# Engineering a minibinder against RelE

The target was the archaeal addiction module toxin RelE, or possibly one domain of it.

Target sequence: MSYKILPTKEFSKDFKKLDKEIQKRIKNKVEEVAKNPIRYKHLHYDLSGSCRLWIGKLRIIFSYDINKNELYLENIILGHKYR

Starting binder sequence: DLSGLSPAEQRAFLDRFEREILPLLKAQVREEFEDAVRVAKGREEAISLGRAIYNDQMDDKRAQFAGLSPGHRERGIRMVREALDELFREIILQ

Predicted complex (target, then binder):
């Protein structure tokens, strides 16, 4: 069973500004992540507890609660501008 | 913190990382490189995006492996670098 996807207001605002092709790719990837978000925990060594992945030029920042089966979409960031 | 592990524990960590984590890392980076190529406006931009993804992951693993002994650290960095180099060549430099 997939985790419940809960975007923040900031994520939703930035998501709406993206063109439809990018929106579709983010949606498809987020739905994939929601099936097993724990898989992404070990891909980045990060003390913040958040997970990230690249979609094109963008980085998607997310976290999850295993007890509530909830996936939190925190931010969309233009990858090279935030180095 | 890996600096507290014995030499045997460090080897076991790297063995598990190679067996269980590295394949997942490769699958994810492959997708990210493929997306970069798809959105790039040309070869120069695809290379720039690919380098950003590559360097982000290498910086992450250098930090993750920093507490290992020099020999174990070199092994960890090499296995990730070789995987990313192969993917970069296959997908970004195609």

All structures were predicted, and every binding outcome was inferred from them rather than measured.

## The two binder helices

Step 1 changed the binder's alanine 52 to leucine and glutamine 64 to leucine. With these mutations included, it was predicted to underperform the parent, the best design so far. Leu52 still lay against target Trp54, but Leu64 only grazed target Tyr45, where glutamine had packed. The loss could not be assigned to either mutation alone.

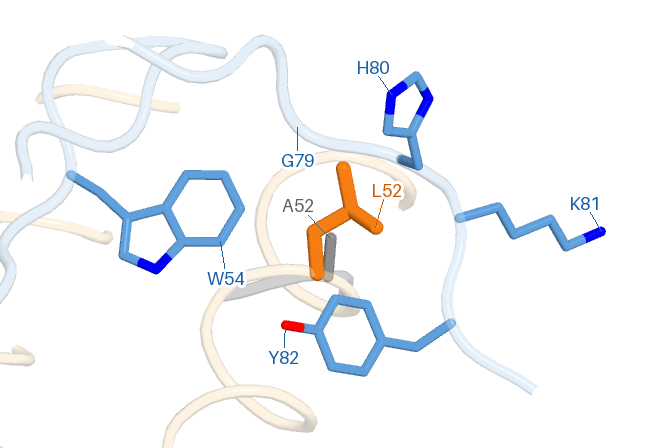
Alanine 52 to leucine (old side chain gray, new orange), with target residues including Trp54 and Tyr82 in blue. Dashes in these pictures mark polar contacts in a single prediction; the description keeps to bonds found in a majority of the models.

In step 2, once leucine 24 to threonine was introduced, the modelled interaction remained about the same. The smaller side chain kept contact with target Arg39 and also met target Leu43, suggesting some tolerance here. The starting design remained the parent.

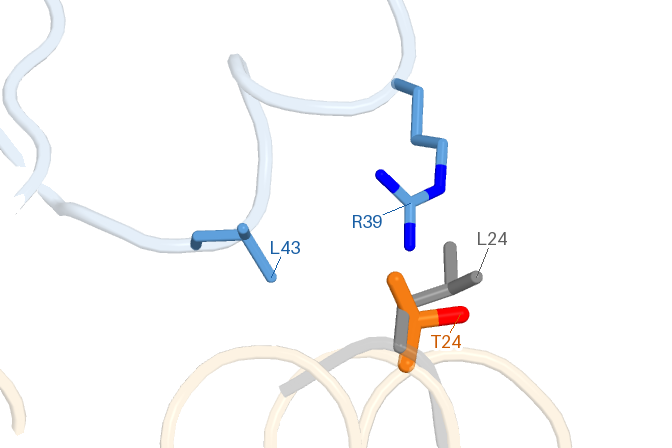
Leucine 24 to threonine, beside target Arg39 and Leu43.

In step 3, isoleucine 21 to tryptophan was predicted to benefit binding. Isoleucine had touched only target His42, whereas the broad indole ring spanned target Ile38, Lys41 and His42, probably burying more surface. Binder Phe17 and Lys61 also engaged His42, although binder Asp60 let go of target Tyr45. This variant became the parent.

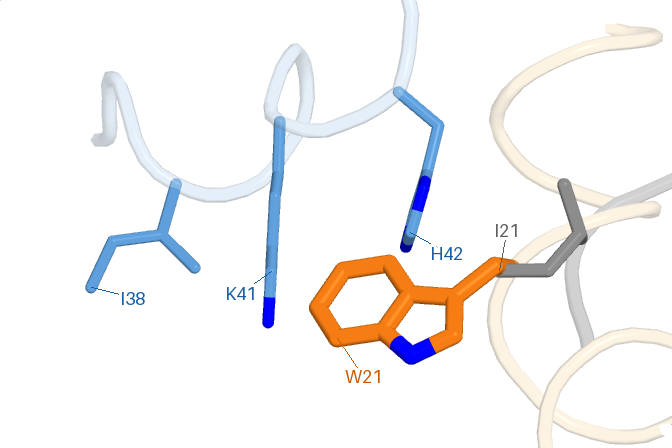
Isoleucine 21 to tryptophan, beside target Ile38, Lys41 and His42.

Step 4 combined arginine 38 to tyrosine with glutamine 57 to alanine; in prediction, the pair fell far below the parent. Tyr38 replaced a positive charge near target Arg25 and hydrogen-bonded to target Glu21. Ala57, however, gave up light contacts with target His42, Leu43 and Arg52, and binder Gln28 lost its hydrogen bond to target Lys29. The pair was dropped.

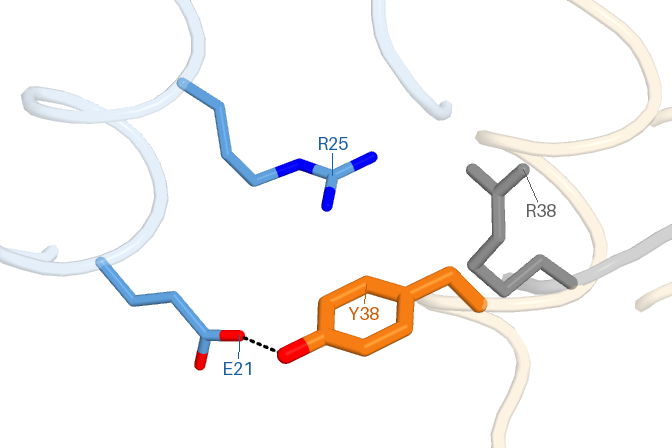
Arginine 38 to tyrosine, with target Glu21 and Arg25.

According to the model, alanine 52 to valine, in step 5, greatly impaired recognition of the target. Val52 kept target Trp54 and added Tyr82, but binder Phe17 and Trp21 both lost their packing against target His42. The extra bulk may have shifted how the binder sat, a reading consistent with the earlier leucine variant. Alanine was retained.

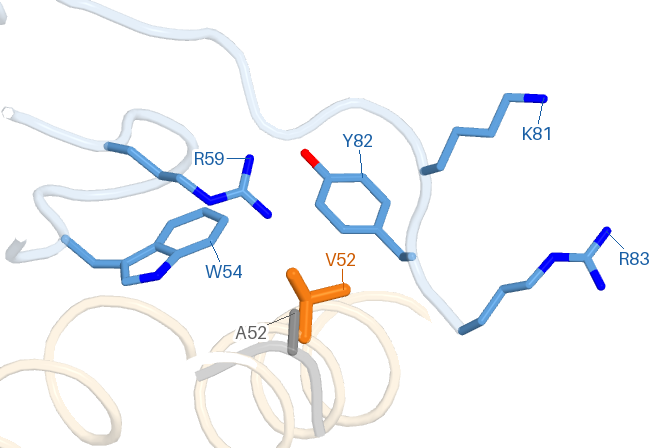
Alanine 52 to valine, near target Trp54, Arg59 and Tyr82.

## The flanks and center of the interface

Step 6 changed arginine 38 to tyrosine and glutamine 64 to glutamate. With both included, the binder was expected to outbind the parent, and it took that role. Tyr38 only brushed target Arg25 but removed a like-charge pairing. Glu64 preserved glutamine's hydrogen bond to target His42 and its packing against His44. Both mutations made the binder more negative, which plausibly suited this basic surface, though neither was tested alone.

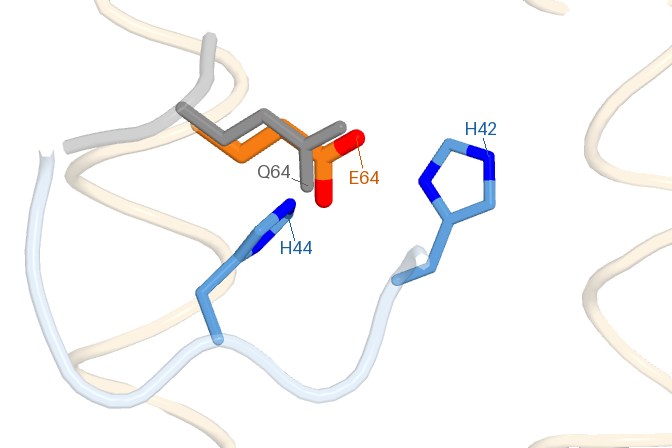
Glutamine 64 to glutamate, with target His42 and His44.

In step 7, once glutamine 28 to asparagine and leucine 49 to phenylalanine were introduced, the predicted interaction weakened sharply. Asn28, one carbon shorter, still touched target Leu43 but no longer hydrogen-bonded to Lys29. Phe49 kept target Lys57 and lost His80. Salt bridges from binder Glu45 and Asp60 also disappeared, and the parent was kept.

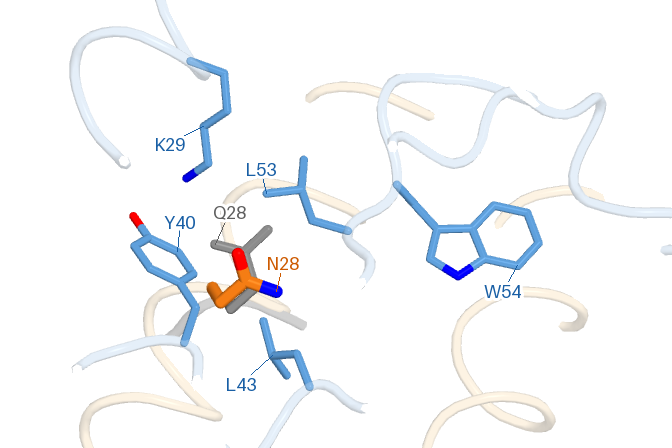
Glutamine 28 to asparagine, near target Lys29 and Leu43.

In step 8, tryptophan 21 to phenylalanine with glutamine 28 to phenylalanine was computed to be highly detrimental. The smaller ring at 21 held target His42 but lost Lys41. Phe28 packed against target Lys29, Leu43, His44 and Leu53, yet could not form glutamine's hydrogen bond. Wider contact at one position did not ensure a better design.

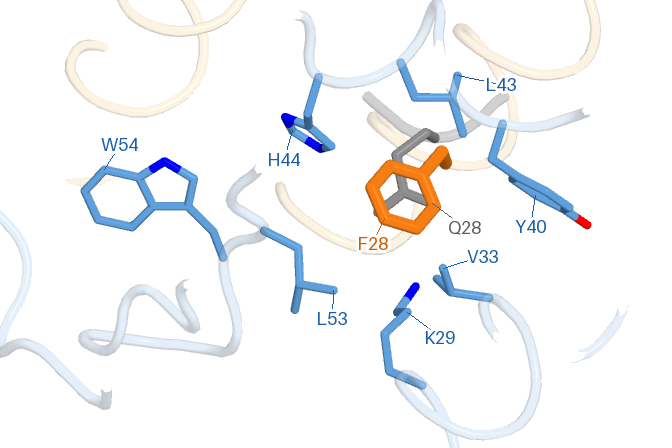
Glutamine 28 to phenylalanine, among target Lys29, Leu43, His44 and Leu53.

Step 9 paired lysine 61 to methionine with glutamate 64 to methionine; the modelled result stood far below the parent. Lys61 and Glu64 had both hydrogen-bonded to target His42, the lysine through that residue's backbone. Met61 made no lasting contact, and Met64 lay against target Tyr45 instead. This target loop appeared to need polar partners on the second helix.

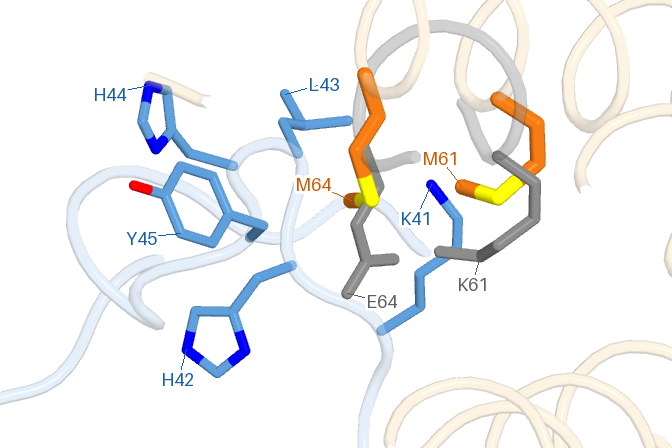
Lysine 61 and glutamate 64, each to methionine, along target Lys41 to Tyr45.

## Around the target's Trp54 strand

By the model's estimate, alanine 27 to methionine with glutamate 32 to aspartate, in step 10, severely impaired recognition. Met27, like alanine, hardly reached target Arg39. Asp32 stayed against target Trp54 but lost glutamate's hydrogen bond to that residue's backbone and its contact with target Leu53. The shortened acid was therefore the likelier cause, although it was not isolated.

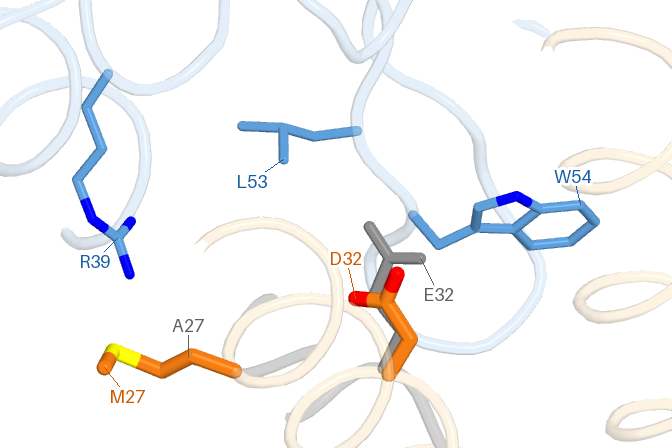
Alanine 27 to methionine and glutamate 32 to aspartate, with target Arg39, Leu53 and Trp54.

Step 11 changed glutamate 31 to tyrosine and aspartate 56 to valine. Carrying both, the binder was predicted to do far worse than the parent, and it could not be placed reliably on the target. Glu31 had formed a salt bridge with target Lys29, while Asp56 had bridged target Arg52 and Arg59 and hydrogen-bonded to Trp54. Removing these charges was a plausible cause, but the new contacts were unknown.

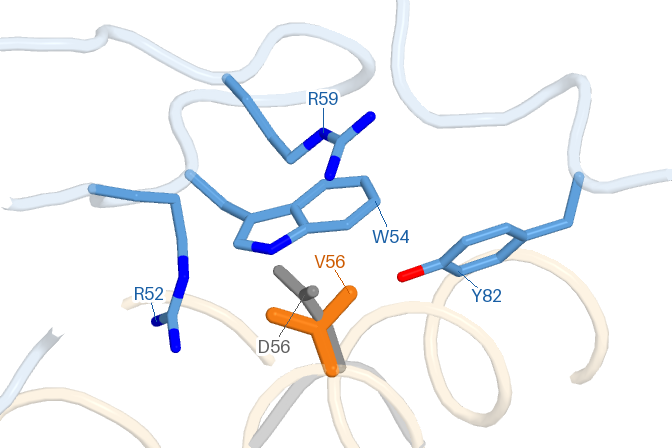
Aspartate 56 to valine, overlaid on the parent's pose, near target Arg52, Trp54 and Arg59.

In step 12, once leucine 24 to lysine and aspartate 35 to glutamate were introduced, the computed interaction weakened. Lys24 still lay against target Arg39, now putting like charges together. Glu35 kept the salt bridge to target Arg25 but traded a hydrogen bond to the target's Gly56 backbone for packing against Ile55 and Gly56. Either change could have been costly.

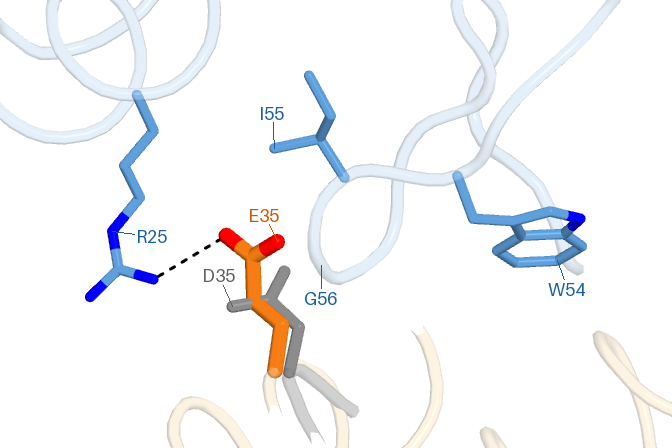
Aspartate 35 to glutamate, near target Arg25, Ile55 and Gly56.

## The target's His42 loop and neighboring strand

In step 13, tryptophan 21 to isoleucine with glutamine 57 to valine was predicted to be detrimental. Val57 settled against target Leu43, which glutamine had only skimmed, but Ile21 lost target Lys41, and binder Phe17 left target His42. This agreed with step 3, where tryptophan alone had helped.

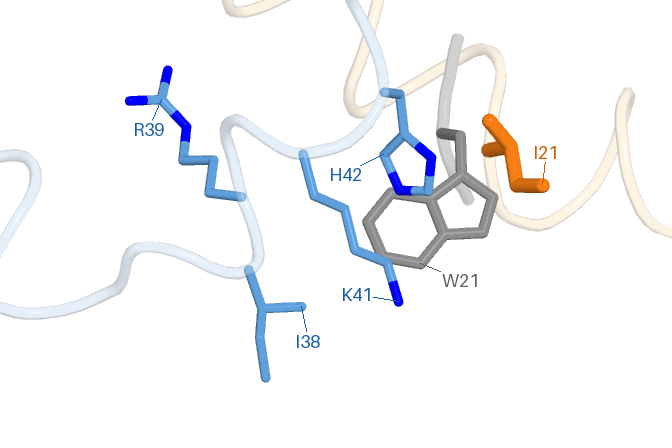
Tryptophan 21 to isoleucine, near target Lys41 and His42.

Step 14 joined phenylalanine 17 to isoleucine with glutamate 31 to glutamine; its predicted standing was far below the parent's. Residue 17 moved from target His42 to Leu43. Gln31 escaped the like charge of target Glu32, but its salt bridge to target Lys29 became a hydrogen bond, and binder Gln28 lost its own bond to that lysine.

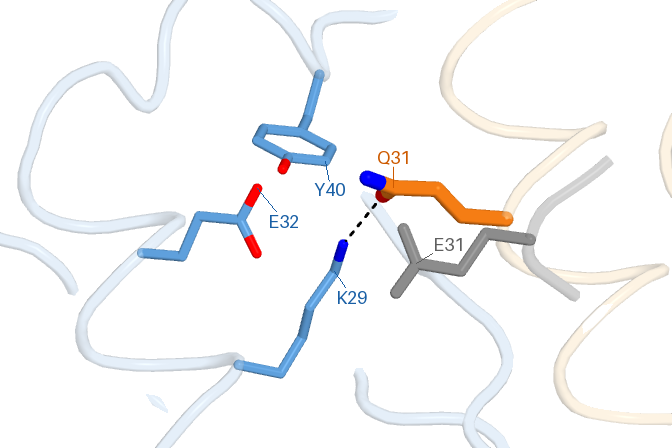
Glutamate 31 to glutamine, with target Lys29, Glu32 and Tyr40.

In the model, phenylalanine 17 to methionine, made alone in step 15, greatly impaired recognition. Methionine lost target His42 and scarcely reached Leu43. Together with the isoleucine variant, this suggested that the histidine was better served by a flat aromatic partner than by hydrophobicity alone.

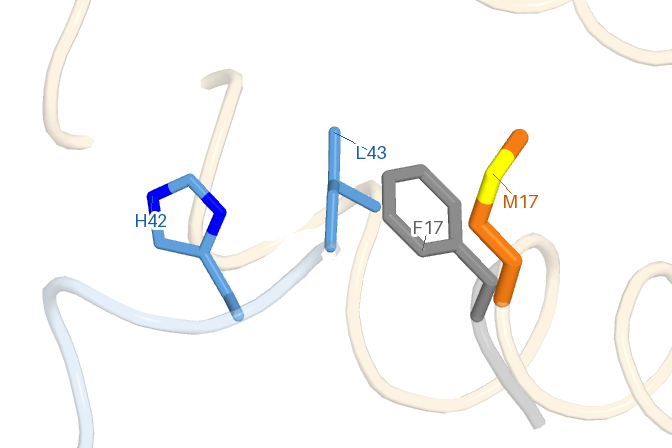
Phenylalanine 17 to methionine, with target His42 and Leu43.

With glutamine 57 to tyrosine included in step 16, the binder was expected to underperform the parent. Of glutamine's glancing contacts, tyrosine kept only target Leu43, and binder Asp60 lost its hydrogen bonds to target His44. The ring may have disturbed its neighbor while adding little itself.

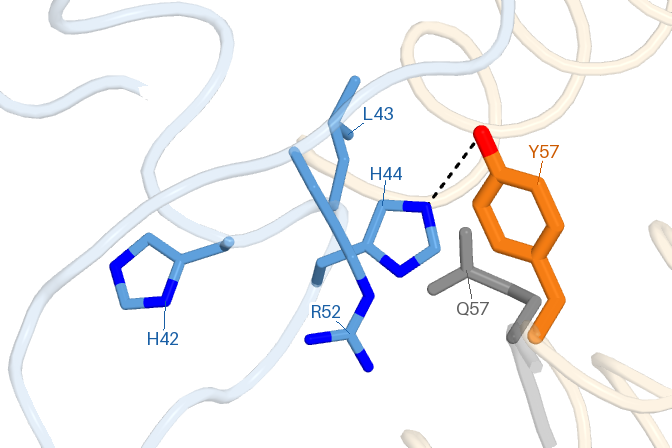
Glutamine 57 to tyrosine, near target His42, Leu43, His44 and Arg52.

In step 17, once glutamate 32 to alanine was introduced, the modelled interaction weakened greatly. Alanine touched target Trp54 but, like aspartate, missed its backbone and target Leu53. The hydrogen bonds from binder Asp60 to target His44 also vanished. Position 32 seemed to require both glutamate's reach and its hydrogen-bonding tip.

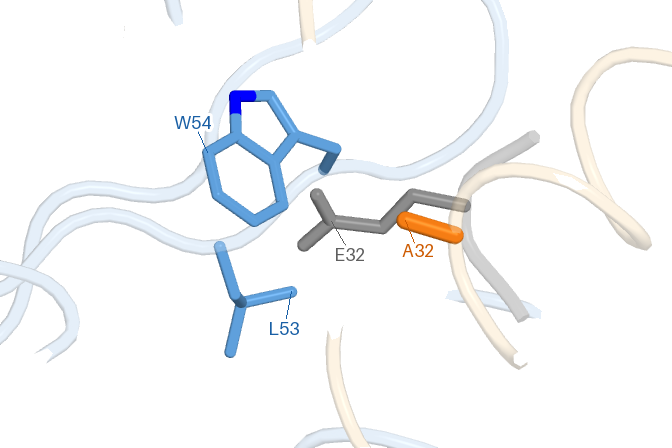
Glutamate 32 to alanine, with target Leu53 and Trp54.

In step 18, aspartate 56 to glutamate with glutamate 64 to lysine was predicted to be strongly detrimental. Glu56 reproduced aspartate's contacts with target Arg52, Trp54 and Arg59. Lys64 still hydrogen-bonded to target His42 but left His44, which also lost its hydrogen bonds to binder Asp60. Either the charge reversal or the longer acid might have been responsible.

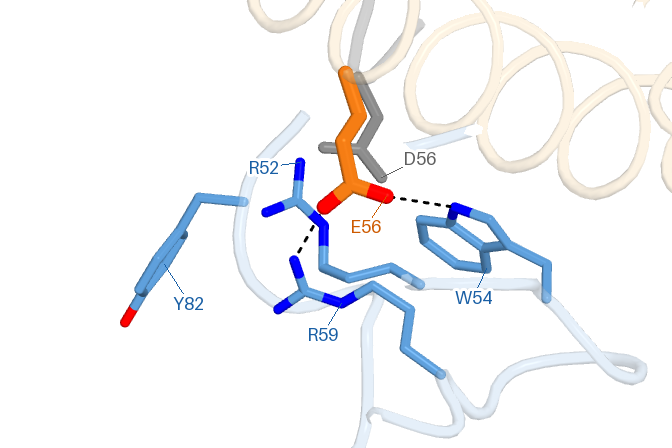
Aspartate 56 to glutamate, near target Arg52, Trp54 and Arg59.

## The interface as a whole

The best design came from step 6 and was predicted to bind far better than the start, with a confidently modelled interface. It carried isoleucine 21 to tryptophan, arginine 38 to tyrosine and glutamine 64 to glutamate.

Final binder sequence: DLSGLSPAEQRAFLDRFEREWLPLLKAQVREEFEDAVYVAKGREEAISLGRAIYNDQMDDKRAEFAGLSPGHRERGIRMVREALDELFREIILQ

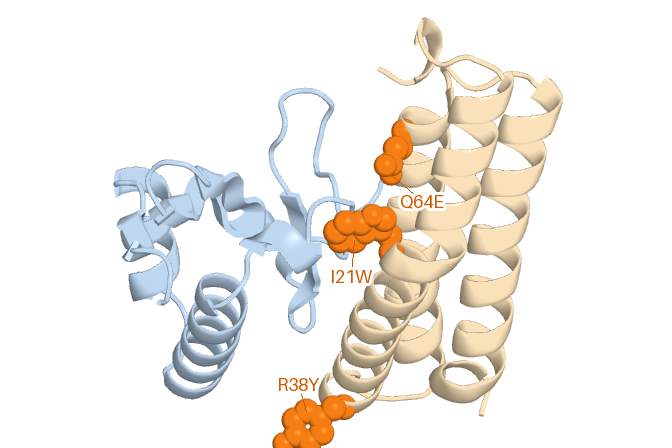
The final complex, with the target pale blue, the binder pale orange and the side chains that differ from the start as orange spheres.

The predictions favored acidic side chains facing RelE's basic ones: binder Glu31 at target Lys29, Asp35 at Arg25, Glu45 at Lys57, Asp56 at Arg52 and Arg59, and Asp60 at Arg52. At the target's His42 loop, they favored aromatic packing from binder Phe17 and Trp21, supported by hydrogen bonds from Asp60, Lys61 and Glu64. Binder Gln28 and Glu32 appeared to need their full length and polarity to reach target Lys29 and the Trp54 backbone, respectively. Binder position 52, against that tryptophan, did best as a small alanine.

The predictions argued against adding bulk at binder position 52, replacing the aromatics at 17 and 21, shortening Glu32 or putting tyrosine at 57. On the less direct evidence of paired mutations, they also disfavored adding positive charge and exchanging hydrogen-bonding residues for hydrophobic ones, even when new packing appeared.